The binder covered a patch of β-strands and flanking loops on a DUF6984 domain-containing protein from Gammaproteobacteria, a surface that combines a hydrophobic N-terminal stretch with a group of acidic side chains. The starting design was an 81-residue minibinder. All structures and binding effects described here were computed, and none was measured.

Target sequence: MHLLFILEFKHMKDLRSPSQTENAILNILASHEFPGNIEIKNQLNNCKVRTIDKDGSIEIKINADKKRANVKERIPVEAKLETDTYPIYFLLHVIDGYAVELEVYKADSSGYDHINKIENLSKLHVFA

Starting binder sequence: MKIVTDDNGNEYARVKIKFQNEDGEYGTLTADVPLEQVIDMLKNGKPIEVGGYKFEDLEVLAASPEVLIIRSLAPAKKIKQ

Here is the predicted structure of the unmutated complex.
Amino acid sequence: MHLLFILEFKHMKDLRSPSQTENAILNILASHEFPGNIEIKNQLNNCKVRTIDKDGSIEIKINADKKRANVKERIPVEAKLETDTYPIYFLLHVIDGYAVELEVYKADSSGYDHINKIENLSKLHVFA
Amino acid sequence: MKIVTDDNGNEYARVKIKFQNEDGEYGTLTADVPLEQVIDMLKNGKPIEVGGYKFEDLEVLAASPEVLIIRSLAPAKKIKQ
Repeated sequence: MHLLFILEFKHMKDLRSPSQTENAILNILASHEFPGNIEIKNQLNNCKVRTIDKDGSIEIKINADKKRANVKERIPVEAKLETDTYPIYFLLHVIDGYAVELEVYKADSSGYDHINKIENLSKLHVFA
Repeated sequence: MKIVTDDNGNEYARVKIKFQNEDGEYGTLTADVPLEQVIDMLKNGKPIEVGGYKFEDLEVLAASPEVLIIRSLAPAKKIKQ
């Protein structure tokens, strides 16, 4: 019997523009009604990101000229994508009024970049 | 939650812990953690100590037959020998 132990630190990559799929997910989330969503949507326009784990989570860097959003919740909005097995979850983290992370995870043993495997974004179920 | 048994009959739960260390680096630990420790965390909010790290202030994100996904809200602290 072999016990599992996999410890991974994400090597920091240079900031980049979000991919088309990343932008679409972020825009879907920020277009949902929640207090402060309009400012968050504006922040996400032309933001920079970098991938922070194998599941496809991204750290978000907002341009300094963008307005702070009046968002009280750390996770004001999230989305779920049903799959054949377990849902993939997408959580938008907001700290001090700025978007800082899109967290992505699925409750299985996989370490796939789930964002690049999405076939149909219209199936995202968004909730706040 | 997957339960794994070693050659000596000890039971472990498979967990995936998403965390930042004290330097702010993002990390993920997937490990078979002693079942008693995971139960203590679930029932009593006890830390998980594994892989040379202490994980405190833990939140369960998801549970499935394959794995328990956990976010560490406090920075992971290296355990001194």

In the starting model, the binder's third strand paired with the target's N-terminal segment, with binder Tyr26, Thr28, Thr30 and Asp32 forming backbone hydrogen bonds to target Lys10, Glu8, Ile6 and Leu4, respectively. Binder Lys16, Lys18 and Arg71 formed salt bridges with the acidic group, and binder residues between Leu61 and Ile69 lay against target Tyr86 and the stretch from Tyr105 to Ser109. Each variant was made from, and compared with, the best design at that point, called the baseline.

Swapping binder Asn21 to Thr, in the second strand, left the modelled interface essentially unchanged. Asn21 had rested against target Phe9, whereas the threonine only grazed the ring, which suggested that this contact contributed little. The starting design remained the baseline.

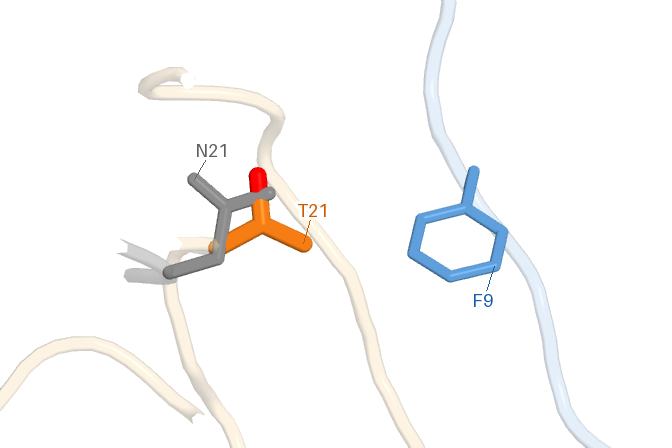
Binder Asn21 to Thr beside target Phe9, with the old side chain in gray, the new one in orange and target residues in blue. These views use one predicted model apiece and draw its polar contacts as dashes; the text counts only contacts that most of the models share.

With binder Asp32 changed to Leu, in the third strand, the modelled interface deteriorated. The aspartate had lain against target Leu3 and Leu4 and, besides pairing through its backbone, had made a further hydrogen bond to the Leu4 backbone. Leucine kept the pairing but could not supply that side-chain bond, and it leaned on target Met1 instead. Binder Tyr12 and Arg14 also lost their hold on Leu3 and Leu4, and new contacts at target Tyr105 and Ser109 did not compensate. Despite its hydrophobic neighbours, the position appeared to suit a polar group able to bond to the target's backbone, and Asp32 was kept.

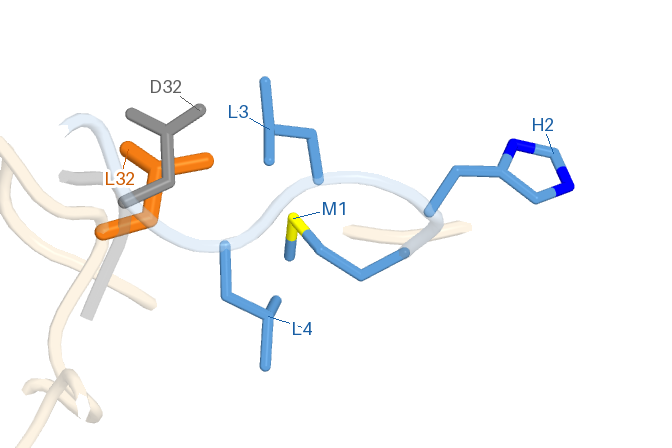
Binder Asp32 to Leu, with target Met1, His2, Leu3 and Leu4.

Binder Glu25 to Thr, also in the third strand, improved the modelled interface. The glutamate had only brushed target Phe9, and the threonine made no lasting contact. Elsewhere, binder Leu73 settled against target Arg74, while binder Asn21 and Glu66 parted from target Phe9 and Tyr86. These shifts did not clearly explain the gain, although threonine's preference for β-strands may have steadied the pairing strand. This variant became the baseline.

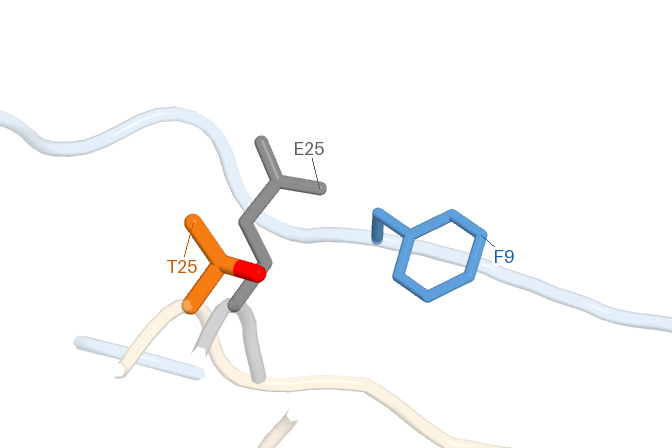
Binder Glu25 to Thr near target Phe9.

When binder Arg14 was shortened to Ala, in the second strand, the modelled interface deteriorated sharply, and the binder could no longer be placed reliably. Arg14 had lain against target Leu4. The long aliphatic stem of arginine can cover a leucine in a way that a methyl group cannot, so lost packing was a plausible cause. The swap was discarded.

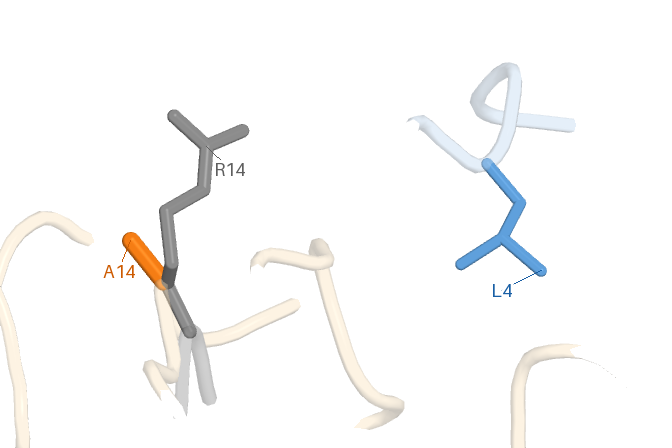
Binder Arg14 to Ala, with target Leu4.

Reversing a loop charge, binder Glu66 to Arg, caused a large deterioration of the modelled interface. Glu66 had touched target Asp108 and hydrogen-bonded to the backbone of Ser109. The variant had no dependable binding arrangement, so its contacts could not be read. A nearby aspartate might seem to invite arginine, but this side chain may have been too long for the site or unable to replace the bond to the backbone. Glu66 stayed.

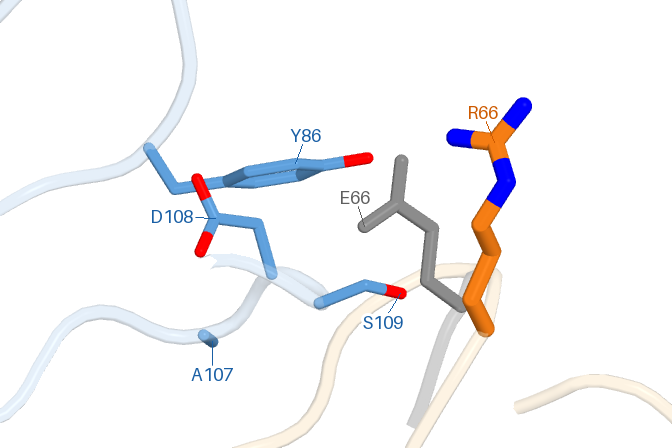
Binder Glu66 to Arg, laid onto the earlier design's pose, with target Tyr86, Ala107, Asp108 and Ser109.

The modelled interface deteriorated greatly with binder Lys18 to Arg, in the second strand, and the binder's position became uncertain. Lys18 had formed salt bridges with target Asp53 and Glu103 and had also lain against the latter. Because the charge was conserved, the broader guanidinium group may have fitted poorly in this baseline, though the contacts did not establish why. The swap was not adopted.

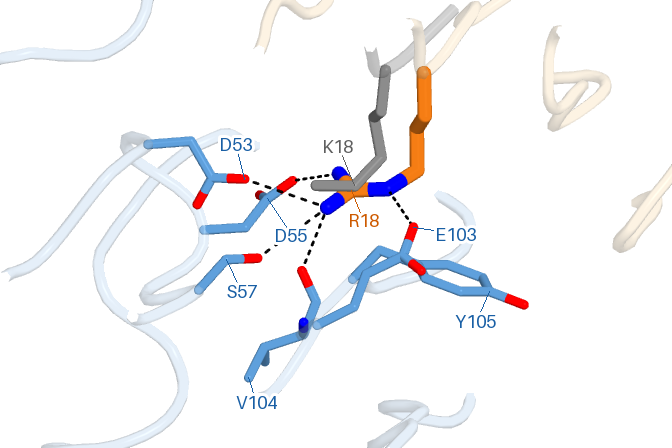
Binder Lys18 to Arg, with target Asp53, Asp55, Ser57, Glu103, Val104 and Tyr105.

A variant combining binder Asp6 to Gly and Ala62 to Gln showed severe deterioration of the modelled interface, with no trustworthy placement. Asp6, in the first strand, had touched target Met1, and Ala62, in the sixth, had sat against target Tyr105. Glycine could have loosened its strand, and glutamine could have crowded the tyrosine, but the effects could not be separated. Neither swap was kept.

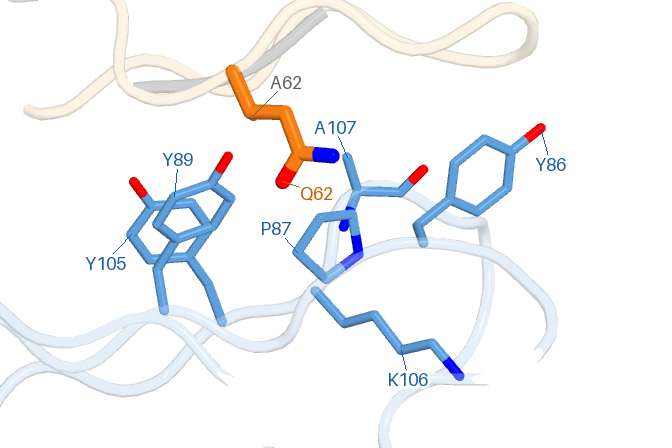
Binder Ala62 to Gln, laid onto the earlier design's pose, with target residues including Tyr86, Tyr105 and Ala107.

Changing binder Tyr12 to His, in the second strand, made the modelled interface deteriorate markedly. Tyrosine had covered target Leu3, whereas histidine turned to target His2, touching it and forming a hydrogen bond. Binder Arg14 moved from target Leu4 to Leu3, and binder Phe19 lost target Leu7 and Phe9. Binder Lys18 gained contact with target Tyr105, and binder Tyr26 a backbone bond to target Phe9. In this setting, the lost hydrophobic packing seemed to outweigh the gains, and the baseline stood.

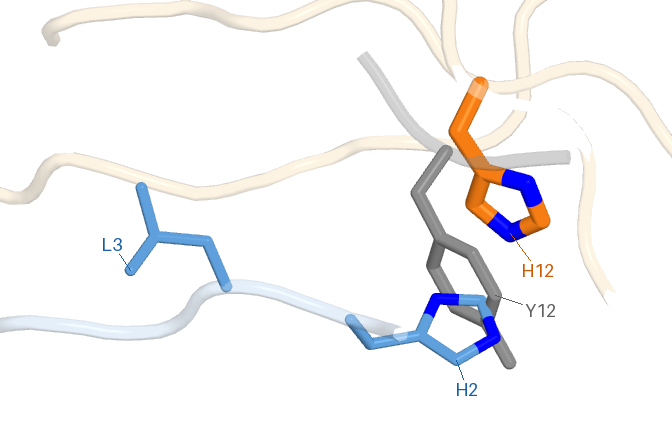
Binder Tyr12 to His, with target His2 and Leu3.

Binder Lys18 to Arg together with Phe19 to Tyr led to a steep deterioration of the modelled interface and left the binding mode unresolved. In the baseline, Lys18 bridged target Asp53 and Glu103, while its neighbour Phe19 nestled against target Leu7 and Phe9. An added hydroxyl might be unwelcome among those nonpolar groups, but Arg18 alone had already had a similar effect, so the tyrosine could not be blamed. Both swaps were dropped.

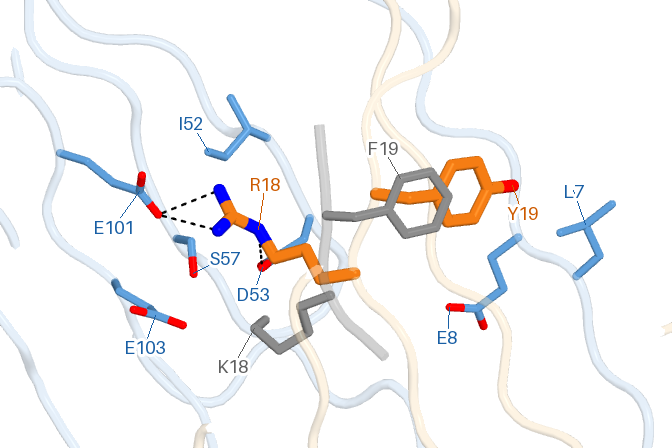
Binder Lys18 to Arg and Phe19 to Tyr, with target residues including Leu7, Ile52, Asp53 and Glu103.

Pairing binder Asp6 to Arg with Arg71 to Asn also made the modelled interface deteriorate heavily, and no credible complex emerged. Asp6 had rested on target Met1. Arg71, in the seventh strand, had formed salt bridges with target Glu101 and Glu103 and had touched and hydrogen-bonded to His93, despite the like charge of target Arg74 nearby. A short, neutral asparagine could not be expected to reproduce that network, although the swap at position 6 may also have contributed. The baseline was retained.

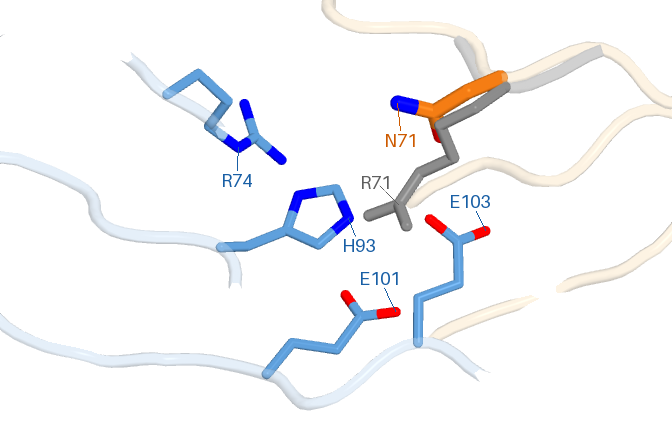
Binder Arg71 to Asn, laid onto the earlier design's pose, with target Arg74, His93, Glu101 and Glu103.

For binder Ala31 to Lys, the deterioration of the modelled interface was large, and the binder found no well-defined position. Ala31 lay within the pairing strand, against target Phe5. A long, charged side chain there probably crowded the ring and disturbed the adjoining backbone bonds. Alanine was kept.

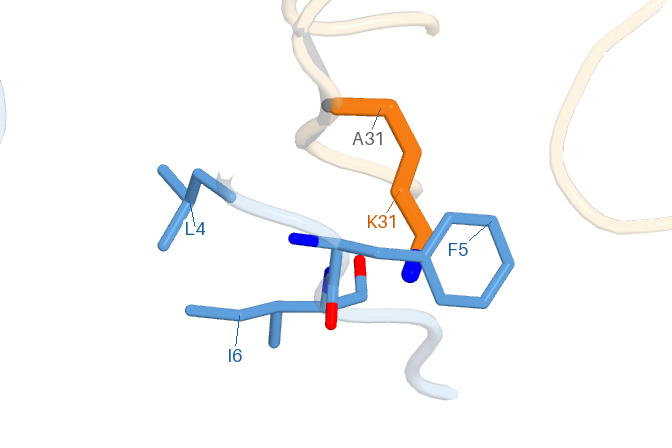
Binder Ala31 to Lys, laid onto the earlier design's pose, with target Leu4, Phe5 and Ile6.

Combining binder Tyr12 to His with Glu59 to Tyr improved the modelled interface. This time His12 stayed on target Leu3, as the tyrosine had. In the sixth strand, Glu59 had made no persistent contact, whereas Tyr59 lay against target Ile75. Binder Asp6 reached target Leu3, and binder Asp7 and Lys18 bonded to the backbones of target Met1 and Val104, while binder Ala62 and Ser64 let go of target Tyr105 and Ala107. Since this variant differed from the His12 variant only by Tyr59, that swap accounted for the reversal, perhaps by adding a hydrophobic anchor. Whether His12 itself helped remained unknown. Both swaps entered the baseline.

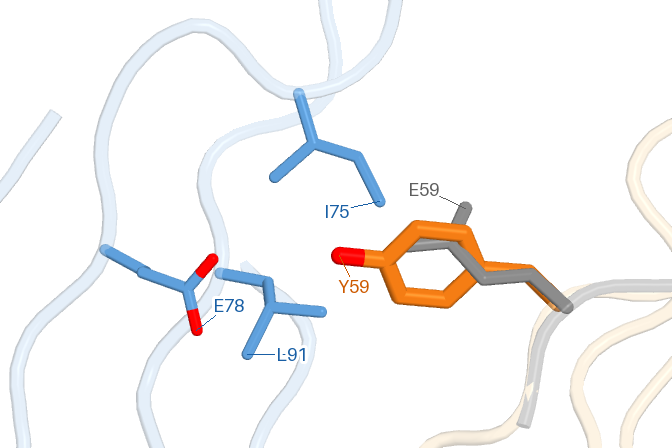
Binder Glu59 to Tyr, with target Ile75, Glu78 and Leu91.

Binder Thr5 to Ile, in the first strand, made no appreciable difference to the modelled interface. Threonine had no stable contact with the target, and isoleucine only skimmed target Met1, so the extra hydrophobic surface apparently had little to cover. The swap was not carried forward.

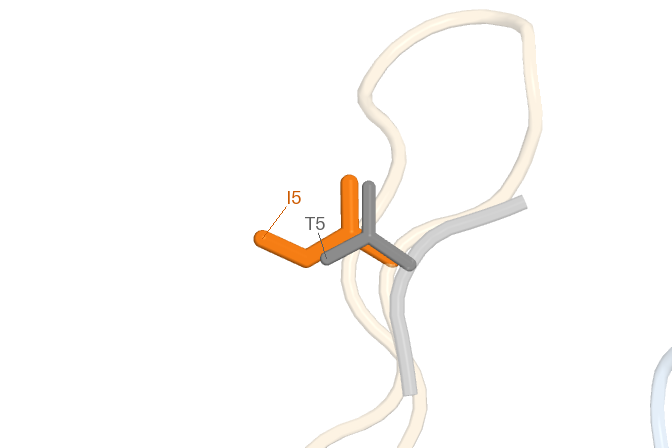
Binder Thr5 to Ile, with no target residue close enough to be drawn.

Binder Lys18 to Arg was tried on the updated baseline, and the modelled interface improved. Arginine preserved the lysine's salt bridges with target Asp53 and Glu103 and its bond to the Val104 backbone, then added a salt bridge with Asp55 and a hydrogen bond to Ser57. Binder Tyr26 exchanged contact with target Glu59 for Lys10, and binder Arg71 lay more closely on target Glu103. Guanidinium can donate hydrogen bonds in several directions, which suits clustered acceptors. Yet the same swap had been strongly unfavorable before His12 and Tyr59 were present, so the benefit probably depended on how the binder was seated. Arg18 joined the baseline.

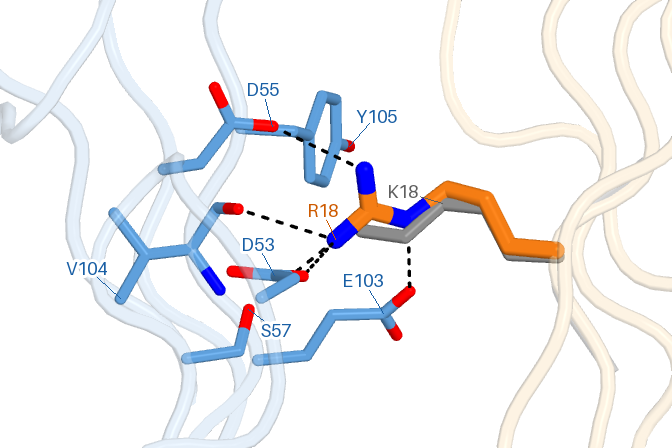
Binder Lys18 to Arg, with target Asp53, Asp55, Ser57, Glu103, Val104 and Tyr105.

Replacing binder Leu61 with Glu, in the sixth strand, made the modelled interface deteriorate drastically, leaving the arrangement of the chains in doubt. Leu61 had lain against target Tyr105 and hydrogen-bonded to it through its own backbone. Glutamate presumably gave up the hydrophobic contact while bringing a negative charge near target Glu103. Leucine was retained.

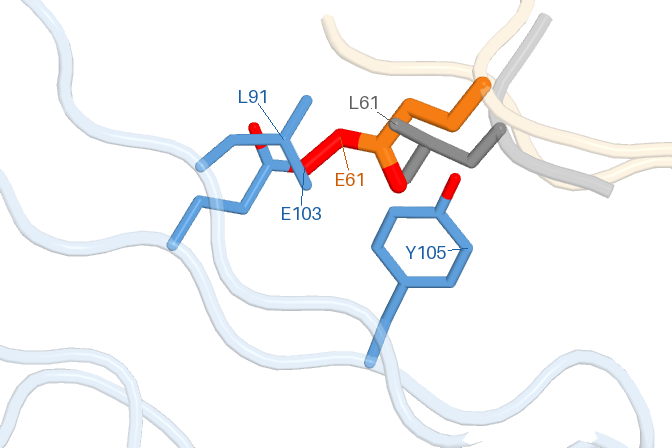
Binder Leu61 to Glu, with target Leu91, Glu103 and Tyr105.

After binder Asp7 was swapped to Gln, the modelled interface remained much the same. This loop aspartate had no steady partner in the current baseline, and glutamine made only glancing contact with target Met1, consistent with a peripheral position. Asp7 stayed.

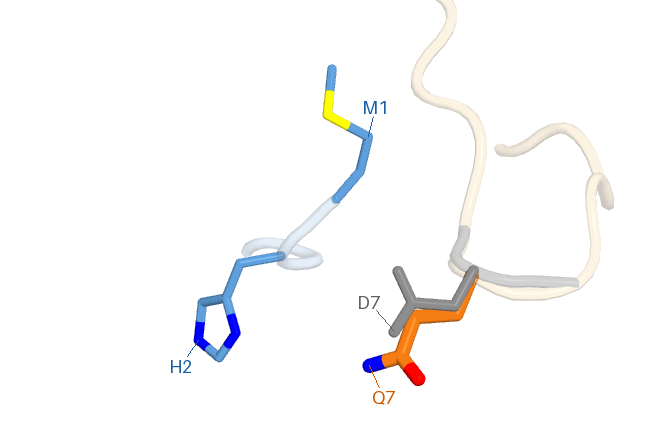
Binder Asp7 to Gln, with target Met1 and His2.

Binder Arg71 to Trp produced a pronounced deterioration of the modelled interface, with no reliable placement. Arginine had lain against target His93 and Glu103 and formed salt bridges with Glu101 and Glu103. Tryptophan removed any repulsion from target Arg74 but offered a bulky, neutral ring to the glutamates. Together with the Asn71 variant, this suggested a need for both positive charge and reach, and the swap was rejected.

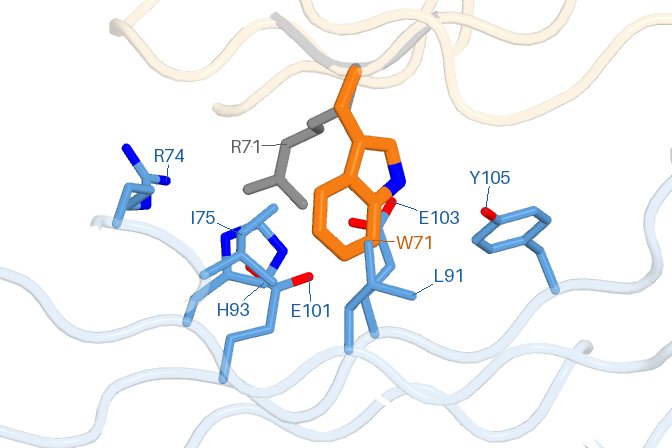
Binder Arg71 to Trp, laid onto the earlier design's pose, with target residues including Arg74, His93, Glu101 and Glu103.

The best design overall carried Tyr12 to His, Lys18 to Arg, Glu25 to Thr and Glu59 to Tyr. Its modelled interface was confidently predicted and greatly improved over that of the starting design.

Final binder sequence: MKIVTDDNGNEHARVKIRFQNEDGTYGTLTADVPLEQVIDMLKNGKPIEVGGYKFEDLYVLAASPEVLIIRSLAPAKKIKQ

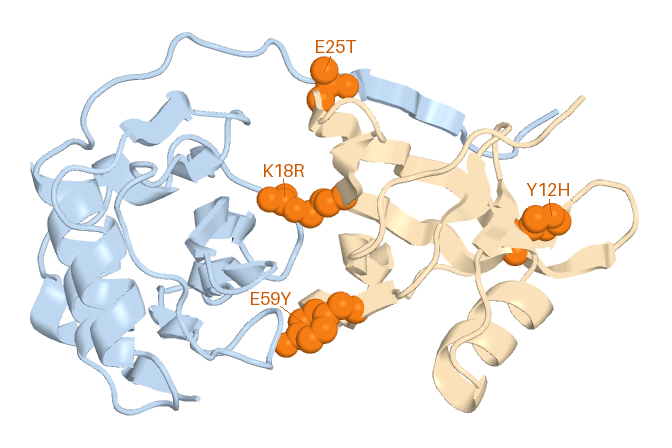
The final complex, with the target in pale blue, the binder in pale orange and the side chains that differ from the start as orange spheres.

The predictions favored a binder that paired a strand with target Leu4 through Lys10 and covered the hydrophobic side chains along it. On the binder, this meant a small Ala31 against target Phe5, nonpolar Phe19 and Leu29 against target Leu7, a long Arg14 over target Leu4, and a polar Asp32 bonding to that leucine's backbone. Threonine was preferred to glutamate at binder position 25. The target's acidic group favored long, positive side chains: binder Arg71 for Glu101 and Glu103, and binder Arg18 for Asp53, Asp55 and Glu103, the latter arginine only once His12 and Tyr59 were in place. Binder Tyr59 on target Ile75 and binder Leu61 on target Tyr105 supplied further hydrophobic contact.

The predictions disfavored lysine at binder position 31, glutamate at 61, arginine at 66, leucine at 32, alanine at 14, tryptophan at 71, and histidine at 12 without Tyr59. The swaps at binder positions 5, 7 and 21 offered no predicted gain.